# Fitting a nanobody to a leucine-rich repeat protein

An arginine, long and positively charged, sat beside a histidine in a surface loop of the target, a leucine-rich repeat domain-containing protein from *Streptomyces*. The binder was a nanobody (VHH) of 114 residues.

Target sequence: MIDQASVDLGTVVRHQELTRLYVGSCRRVSGLEALRELPHLTYLSLSDCEGPIDLTPLAGLENLTIHTYLNTPVRGAALFPPERLIRHR

Starting binder: QVQLQESGGGLVQAGGSLRLSCAASGSLSSNLFMGWYRQAPGKQREFVAISQIGIIGDAGSVKGRFTISRDNAKNTVYLQMNSLEPEDTAVYYCNVDESDLNYWGQGTQVTVSA

All structures and binding outcomes here were computed by a model rather than measured. Numbering runs sequentially along each chain, without an antibody scheme.

In the starting complex, binder D97 in CDR3 formed a salt bridge with that arginine, target R14. Binder F33, F47 and I50 lay against target T11, H15 and L18, while CDR2 paired its backbone with the target strand from T19 to G24. Each trial altered the incumbent, the best design so far, and was compared with it.

## Trial 1: G54F and G57Q

Both changes replaced CDR2 glycines. G54 shared a backbone hydrogen bond with target G24, and G57 grazed target L18, R20 and L21. Carrying both, the binder was predicted to bind far worse, and the starting design stayed. No reliable pose emerged. The paired backbones may have left too little room for one or both side chains.

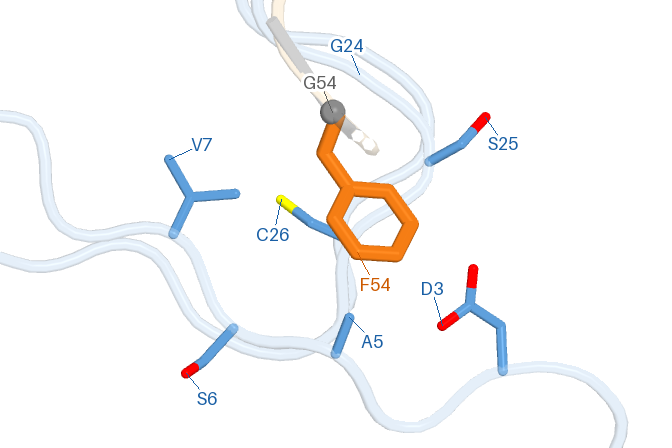
G54F near target V7, G24 and C26, with the old side chain gray, the new one orange and target residues blue. The close-ups each come from a single predicted structure, whose polar contacts are dashed; some don't hold up in repeat predictions, and the text doesn't count them.

## Trial 2: D58Y and D97Y

In CDR2, D58 bonded to the backbone of target T19 and R20 and rested against R20; D97 held the salt bridge to target R14. In predicted binding, the variant was greatly improved, and it became the incumbent.

Y58 kept the backbone bonds and packed on target Y22, while Y97 lay against R14. Aromatic rings suit both tyrosine and arginine neighbors, which may have outweighed the lost salt bridge, although neither change could be credited alone.

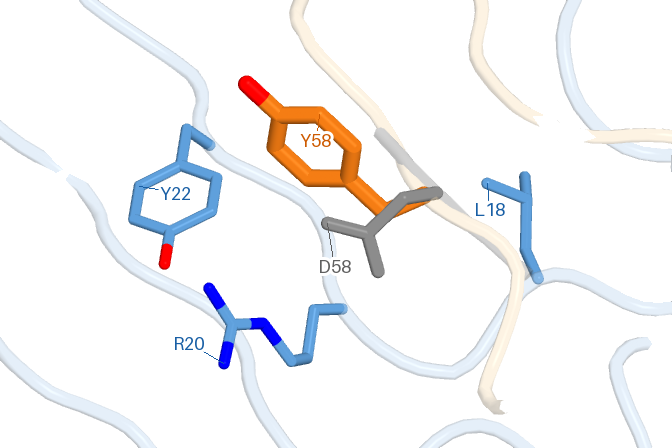
D58Y beside target L18, R20 and Y22.

## Trial 3: F33L

F33, in CDR1, packed against target T11. Computationally, the leucine variant bound comparably to the incumbent, so phenylalanine stayed. L33 only brushed target T11, R14 and H15, but binder I50 reached target V12 and binder N102 hydrogen-bonded to R14. Either the ring contributed little or these contacts compensated.

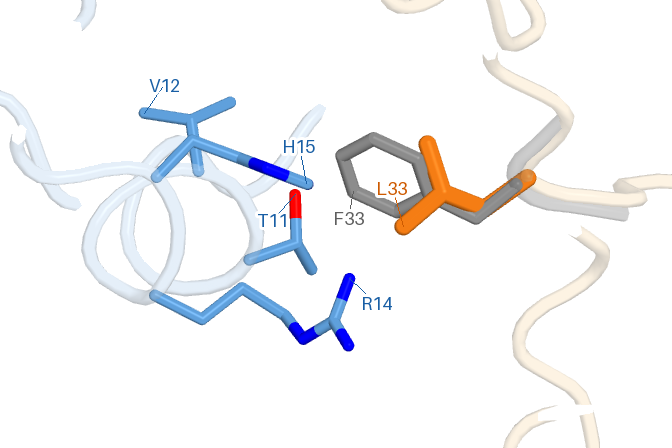
F33L among target T11, V12, R14 and H15.

## Trial 4: Q52N and I55W

Within CDR2, Q52 grazed target T11, and I55 nestled against the hydrophobic target residues V7, L9 and V12. The pair appeared highly detrimental to modelled binding and was discarded.

N52 still grazed T11, while W55 contacted target L9, V12, L21 and V23. Binder Y37 lost a hydrogen bond to target H15, and binder F47 lost its packing there. The bulky indole may have shifted the binder.

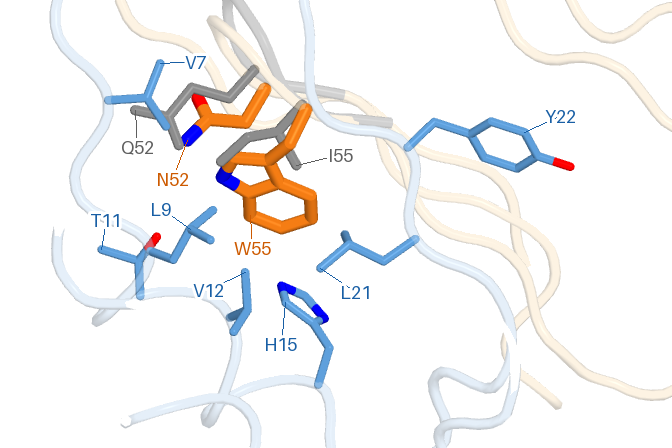
I55W and Q52N near target V7, L9, T11, V12 and L21.

## Trial 5: Q52H

This change altered Q52 alone, with its glancing contact to target T11. The binder was expected to bind much like the incumbent, which was kept. H52 found no stable partner, suggesting that the glutamine's contact had mattered little.

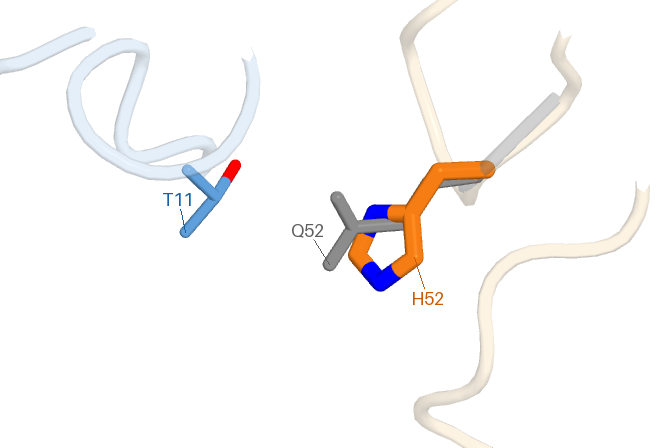
Q52H near target T11.

## Trial 6: L28I and Q52S

L28, in CDR1, had no lasting target contact, and Q52 merely skimmed target T11. Predicted binding improved, and both changes entered the incumbent.

Neither new residue engaged the target steadily, though binder I53 now packed on target A5. The loops may have settled differently, but direct contacts did not explain the gain.

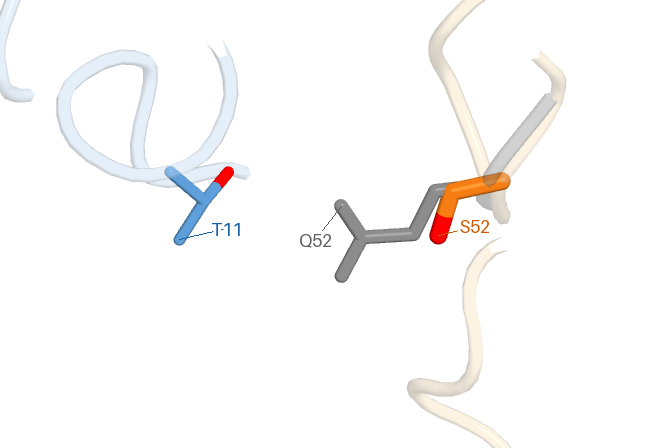
Q52S near target T11.

## Trial 7: I50Y and G54T

In CDR2, I50 packed on target H15, and G54 bonded to the backbone of target G24. Computationally, the variant bound less favorably than the incumbent and was set aside.

Y50 touched target H15 and L18, and T54 kept the backbone bond while reaching target C26. However, binder Y37, I53 and I55 lost contacts with target H15, A5 and V12, respectively. The added bulk may have unseated its neighbors.

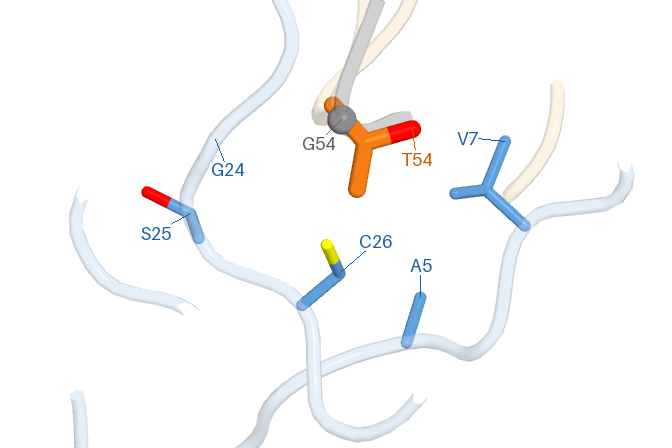
G54T near target V7, G24, S25 and C26.

## Trial 8: I50S and Y97R

I50 rested on target H15, and Y97 on target R14. Together the changes appeared strongly detrimental to predicted binding, so neither was kept.

S50 had no stable contact, although binder F33 now packed on H15. R97 brought a positive charge close to R14. Repulsion and lost packing were both plausible causes.

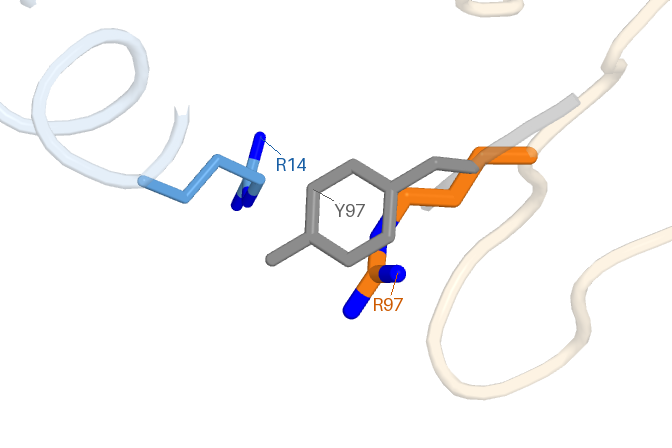
Y97R beside target R14.

## Trial 9: Y97L

Only Y97, lying against target R14, was changed. Carrying leucine, the binder was predicted to bind worse, and tyrosine stayed.

L97 still packed on R14, so contact alone was evidently insufficient. An aromatic face can attract arginine's flat, charged guanidinium group through a cation–π interaction, which leucine cannot offer.

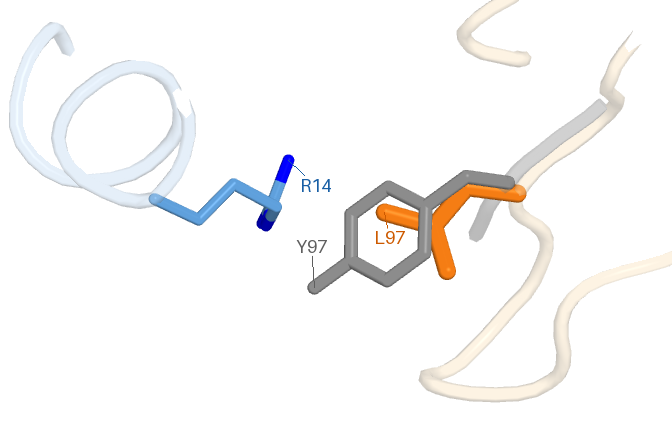
Y97L beside target R14.

## Trial 10: G54N and Y58T

G54 paired with the backbone of target G24. Y58 paired with that of target T19 and R20, and by now packed on both R20 and Y22. In modelled binding, the variant was severely impaired and was dropped.

N54 added hydrogen bonds to the backbone of target G24 and S25 and touched C26. T58 kept its backbone bonds but lost the packing, and binder I53 left target A5. The new polar contacts apparently could not offset these losses, or carried costs of their own.

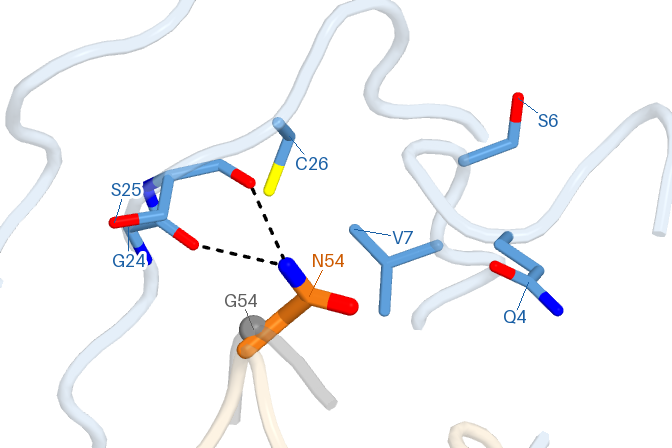
G54N near target G24, S25 and C26.

## Trial 11: G54A and Y97T

G54 bonded to target G24, and Y97 covered target R14. Computationally, this variant bound worse than the incumbent, which remained in place.

A54 preserved the backbone bond, whereas the short T97 scarcely reached R14. Losing the ring could account for the decline, as in trial 9, leaving alanine's effect unresolved.

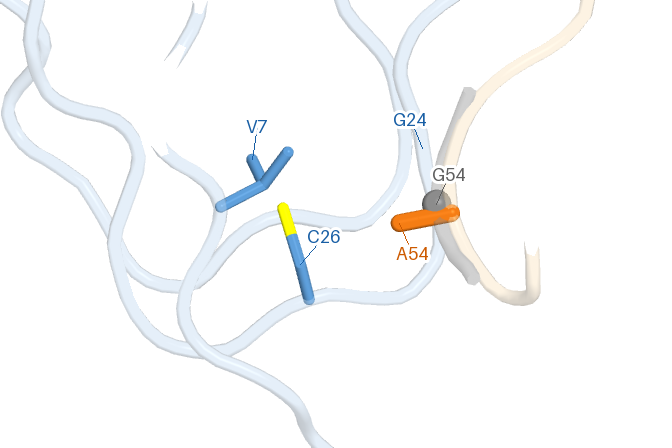
G54A near target V7, G24 and C26.

## Trial 12: I55S and A59Y

I55 packed against target V7 and V12, and its CDR2 neighbor A59 lightly touched target E17 and T19. The pair appeared very damaging to predicted binding and was rejected.

The model could not place this variant with confidence. Serine may have left the hydrophobic patch uncovered, or tyrosine may have crowded the strand pairing.

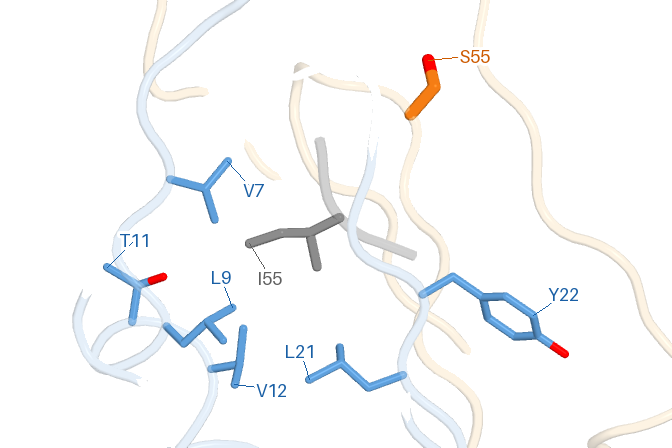
I55S, laid onto the earlier design's pose, near target V7, L9, V12 and L21.

## Trial 13: F33E

F33 still lay against target T11. Carrying glutamate there, the binder was predicted to bind better and became the incumbent.

E33 formed a salt bridge with target R14 and a hydrogen bond to target H15, while binder Y37 lost its own bond to H15. A carboxylate probably suited this polar loop better than phenylalanine or leucine had. R14 now had both an acidic partner and the ring of binder Y97.

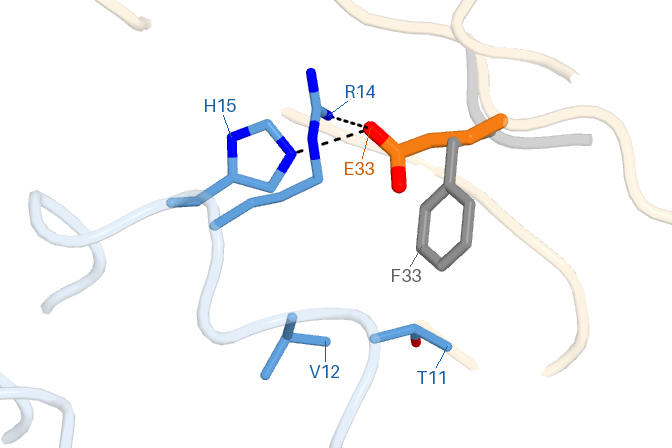
F33E among target T11, V12, R14 and H15.

## Trial 14: I50H and N102Q

I50 packed on target H15, and N102, in CDR3, grazed target R14. Predicted binding was greatly impaired, and neither change was retained.

H50 packed on H15 and hydrogen-bonded to it, and binder Y37 regained its bond, but binder E33 lost its bond to H15. Q102 made no steady contact. The new histidine may have competed with E33 for the same partner.

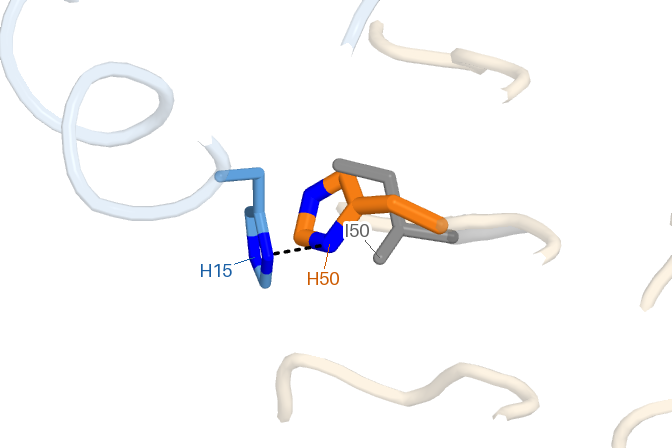
I50H beside target H15.

## Trial 15: G57M and N102D

G57 lay in light contact with target L18, R20 and L21, and N102 with target R14. Computationally, the variant compared unfavorably with the incumbent and was discarded.

M57 packed on target V12, H15 and L18, but binder F47 lost contact with H15, perhaps displaced by the methionine. D102, despite its negative charge, formed no lasting contact with R14.

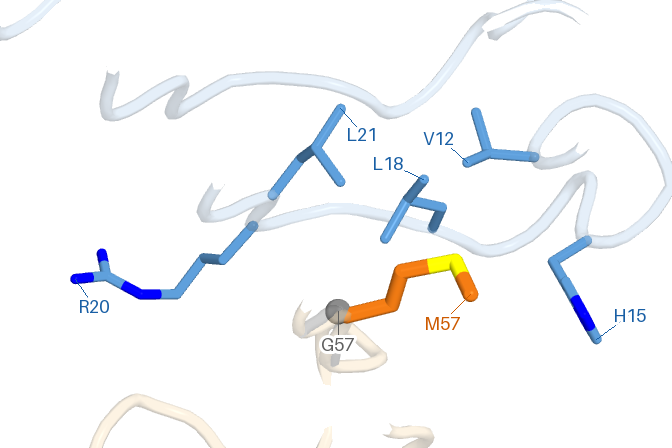
G57M among target V12, H15, L18, R20 and L21.

## Trial 16: E33L and Y58H

E33 engaged target R14 and H15, while Y58 packed on target R20 and Y22. The combination appeared highly detrimental to modelled binding, so the incumbent stood.

L33 merely brushed target T11 and H15, and H58 retained only the backbone bonds. Binder Y37 bonded to H15 and binder I50 reached target V12, but these gains seemingly could not replace the lost polar contacts and aromatic packing.

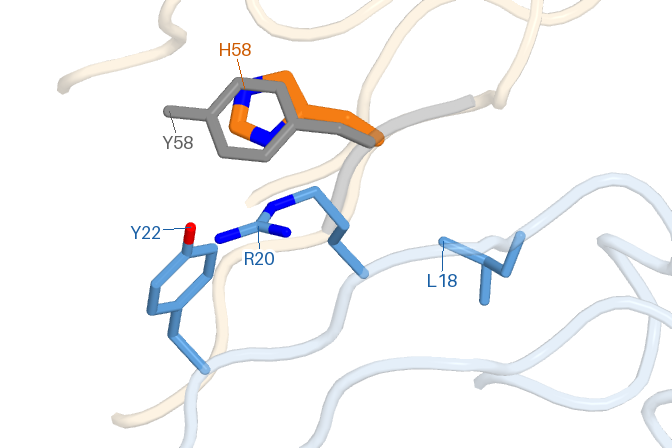
Y58H beside target L18, R20 and Y22.

## Trial 17: I53S and G54L

In CDR2, I53 now just grazed target V7, and G54 paired with target G24. Carrying both changes, the binder was expected to bind worse, and they were not adopted.

S53 brushed target Q4. L54 kept the backbone bond and packed on target A5, S6, V7 and C26. The contacts did not explain the decline, though glycine may allow a backbone shape that other residues resist.

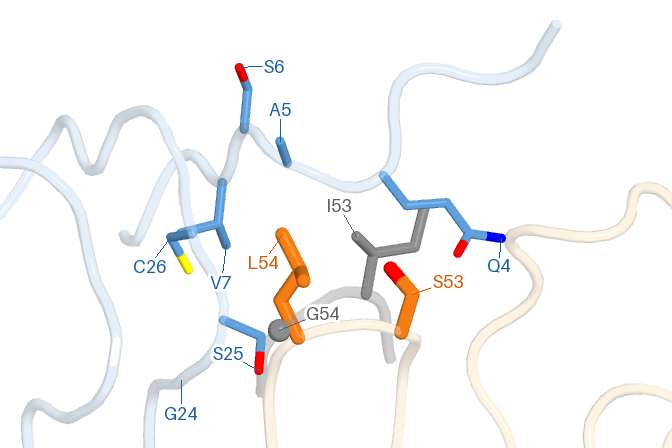
G54L and I53S near target Q4, A5, S6, V7, G24 and C26.

## The resulting design

The best design came from trial 13 and carried L28I, F33E, Q52S, D58Y and D97Y. It was predicted to bind far better than the start, with a confidently modelled interface.

Final binder: QVQLQESGGGLVQAGGSLRLSCAASGSISSNLEMGWYRQAPGKQREFVAISSIGIIGYAGSVKGRFTISRDNAKNTVYLQMNSLEPEDTAVYYCNVYESDLNYWGQGTQVTVSA

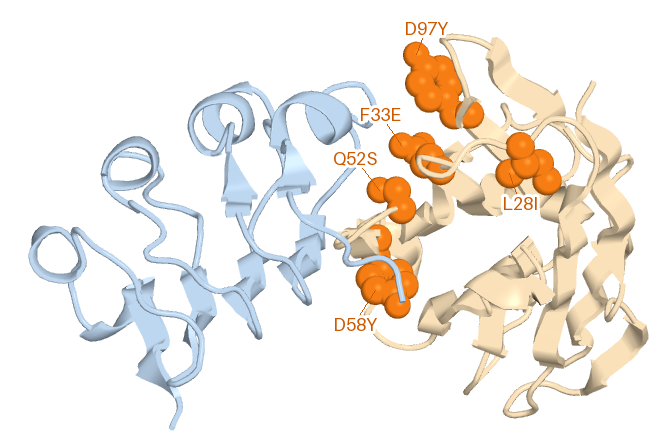
The final complex, with the target pale blue, the binder pale orange and side chains that differ from the start as orange spheres.

## What the target asked of a binder

At target R14 and H15, the predictions favored glutamate at binder position 33 and tyrosine at 97, each supported by a single-change trial. Binder F47 and I50 supplied nonpolar packing on H15.

Along the target strand, they favored preserving the backbone bonds from binder G54, I56, Y58 and G60. Tyrosine at 58 covered target R20 and Y22, and the medium-sized, hydrophobic I55 fitted target V7, L9 and V12. Binder positions 28 and 52 ended with no steady contact.

The predictions argued against positive charge facing R14, shrinking either tyrosine, and replacing I50, I55, G54 or G57. Except for Y97L, these warnings rested on paired changes, so individual blame remained uncertain. Added contacts often accompanied worse predicted binding, especially when existing ones were lost.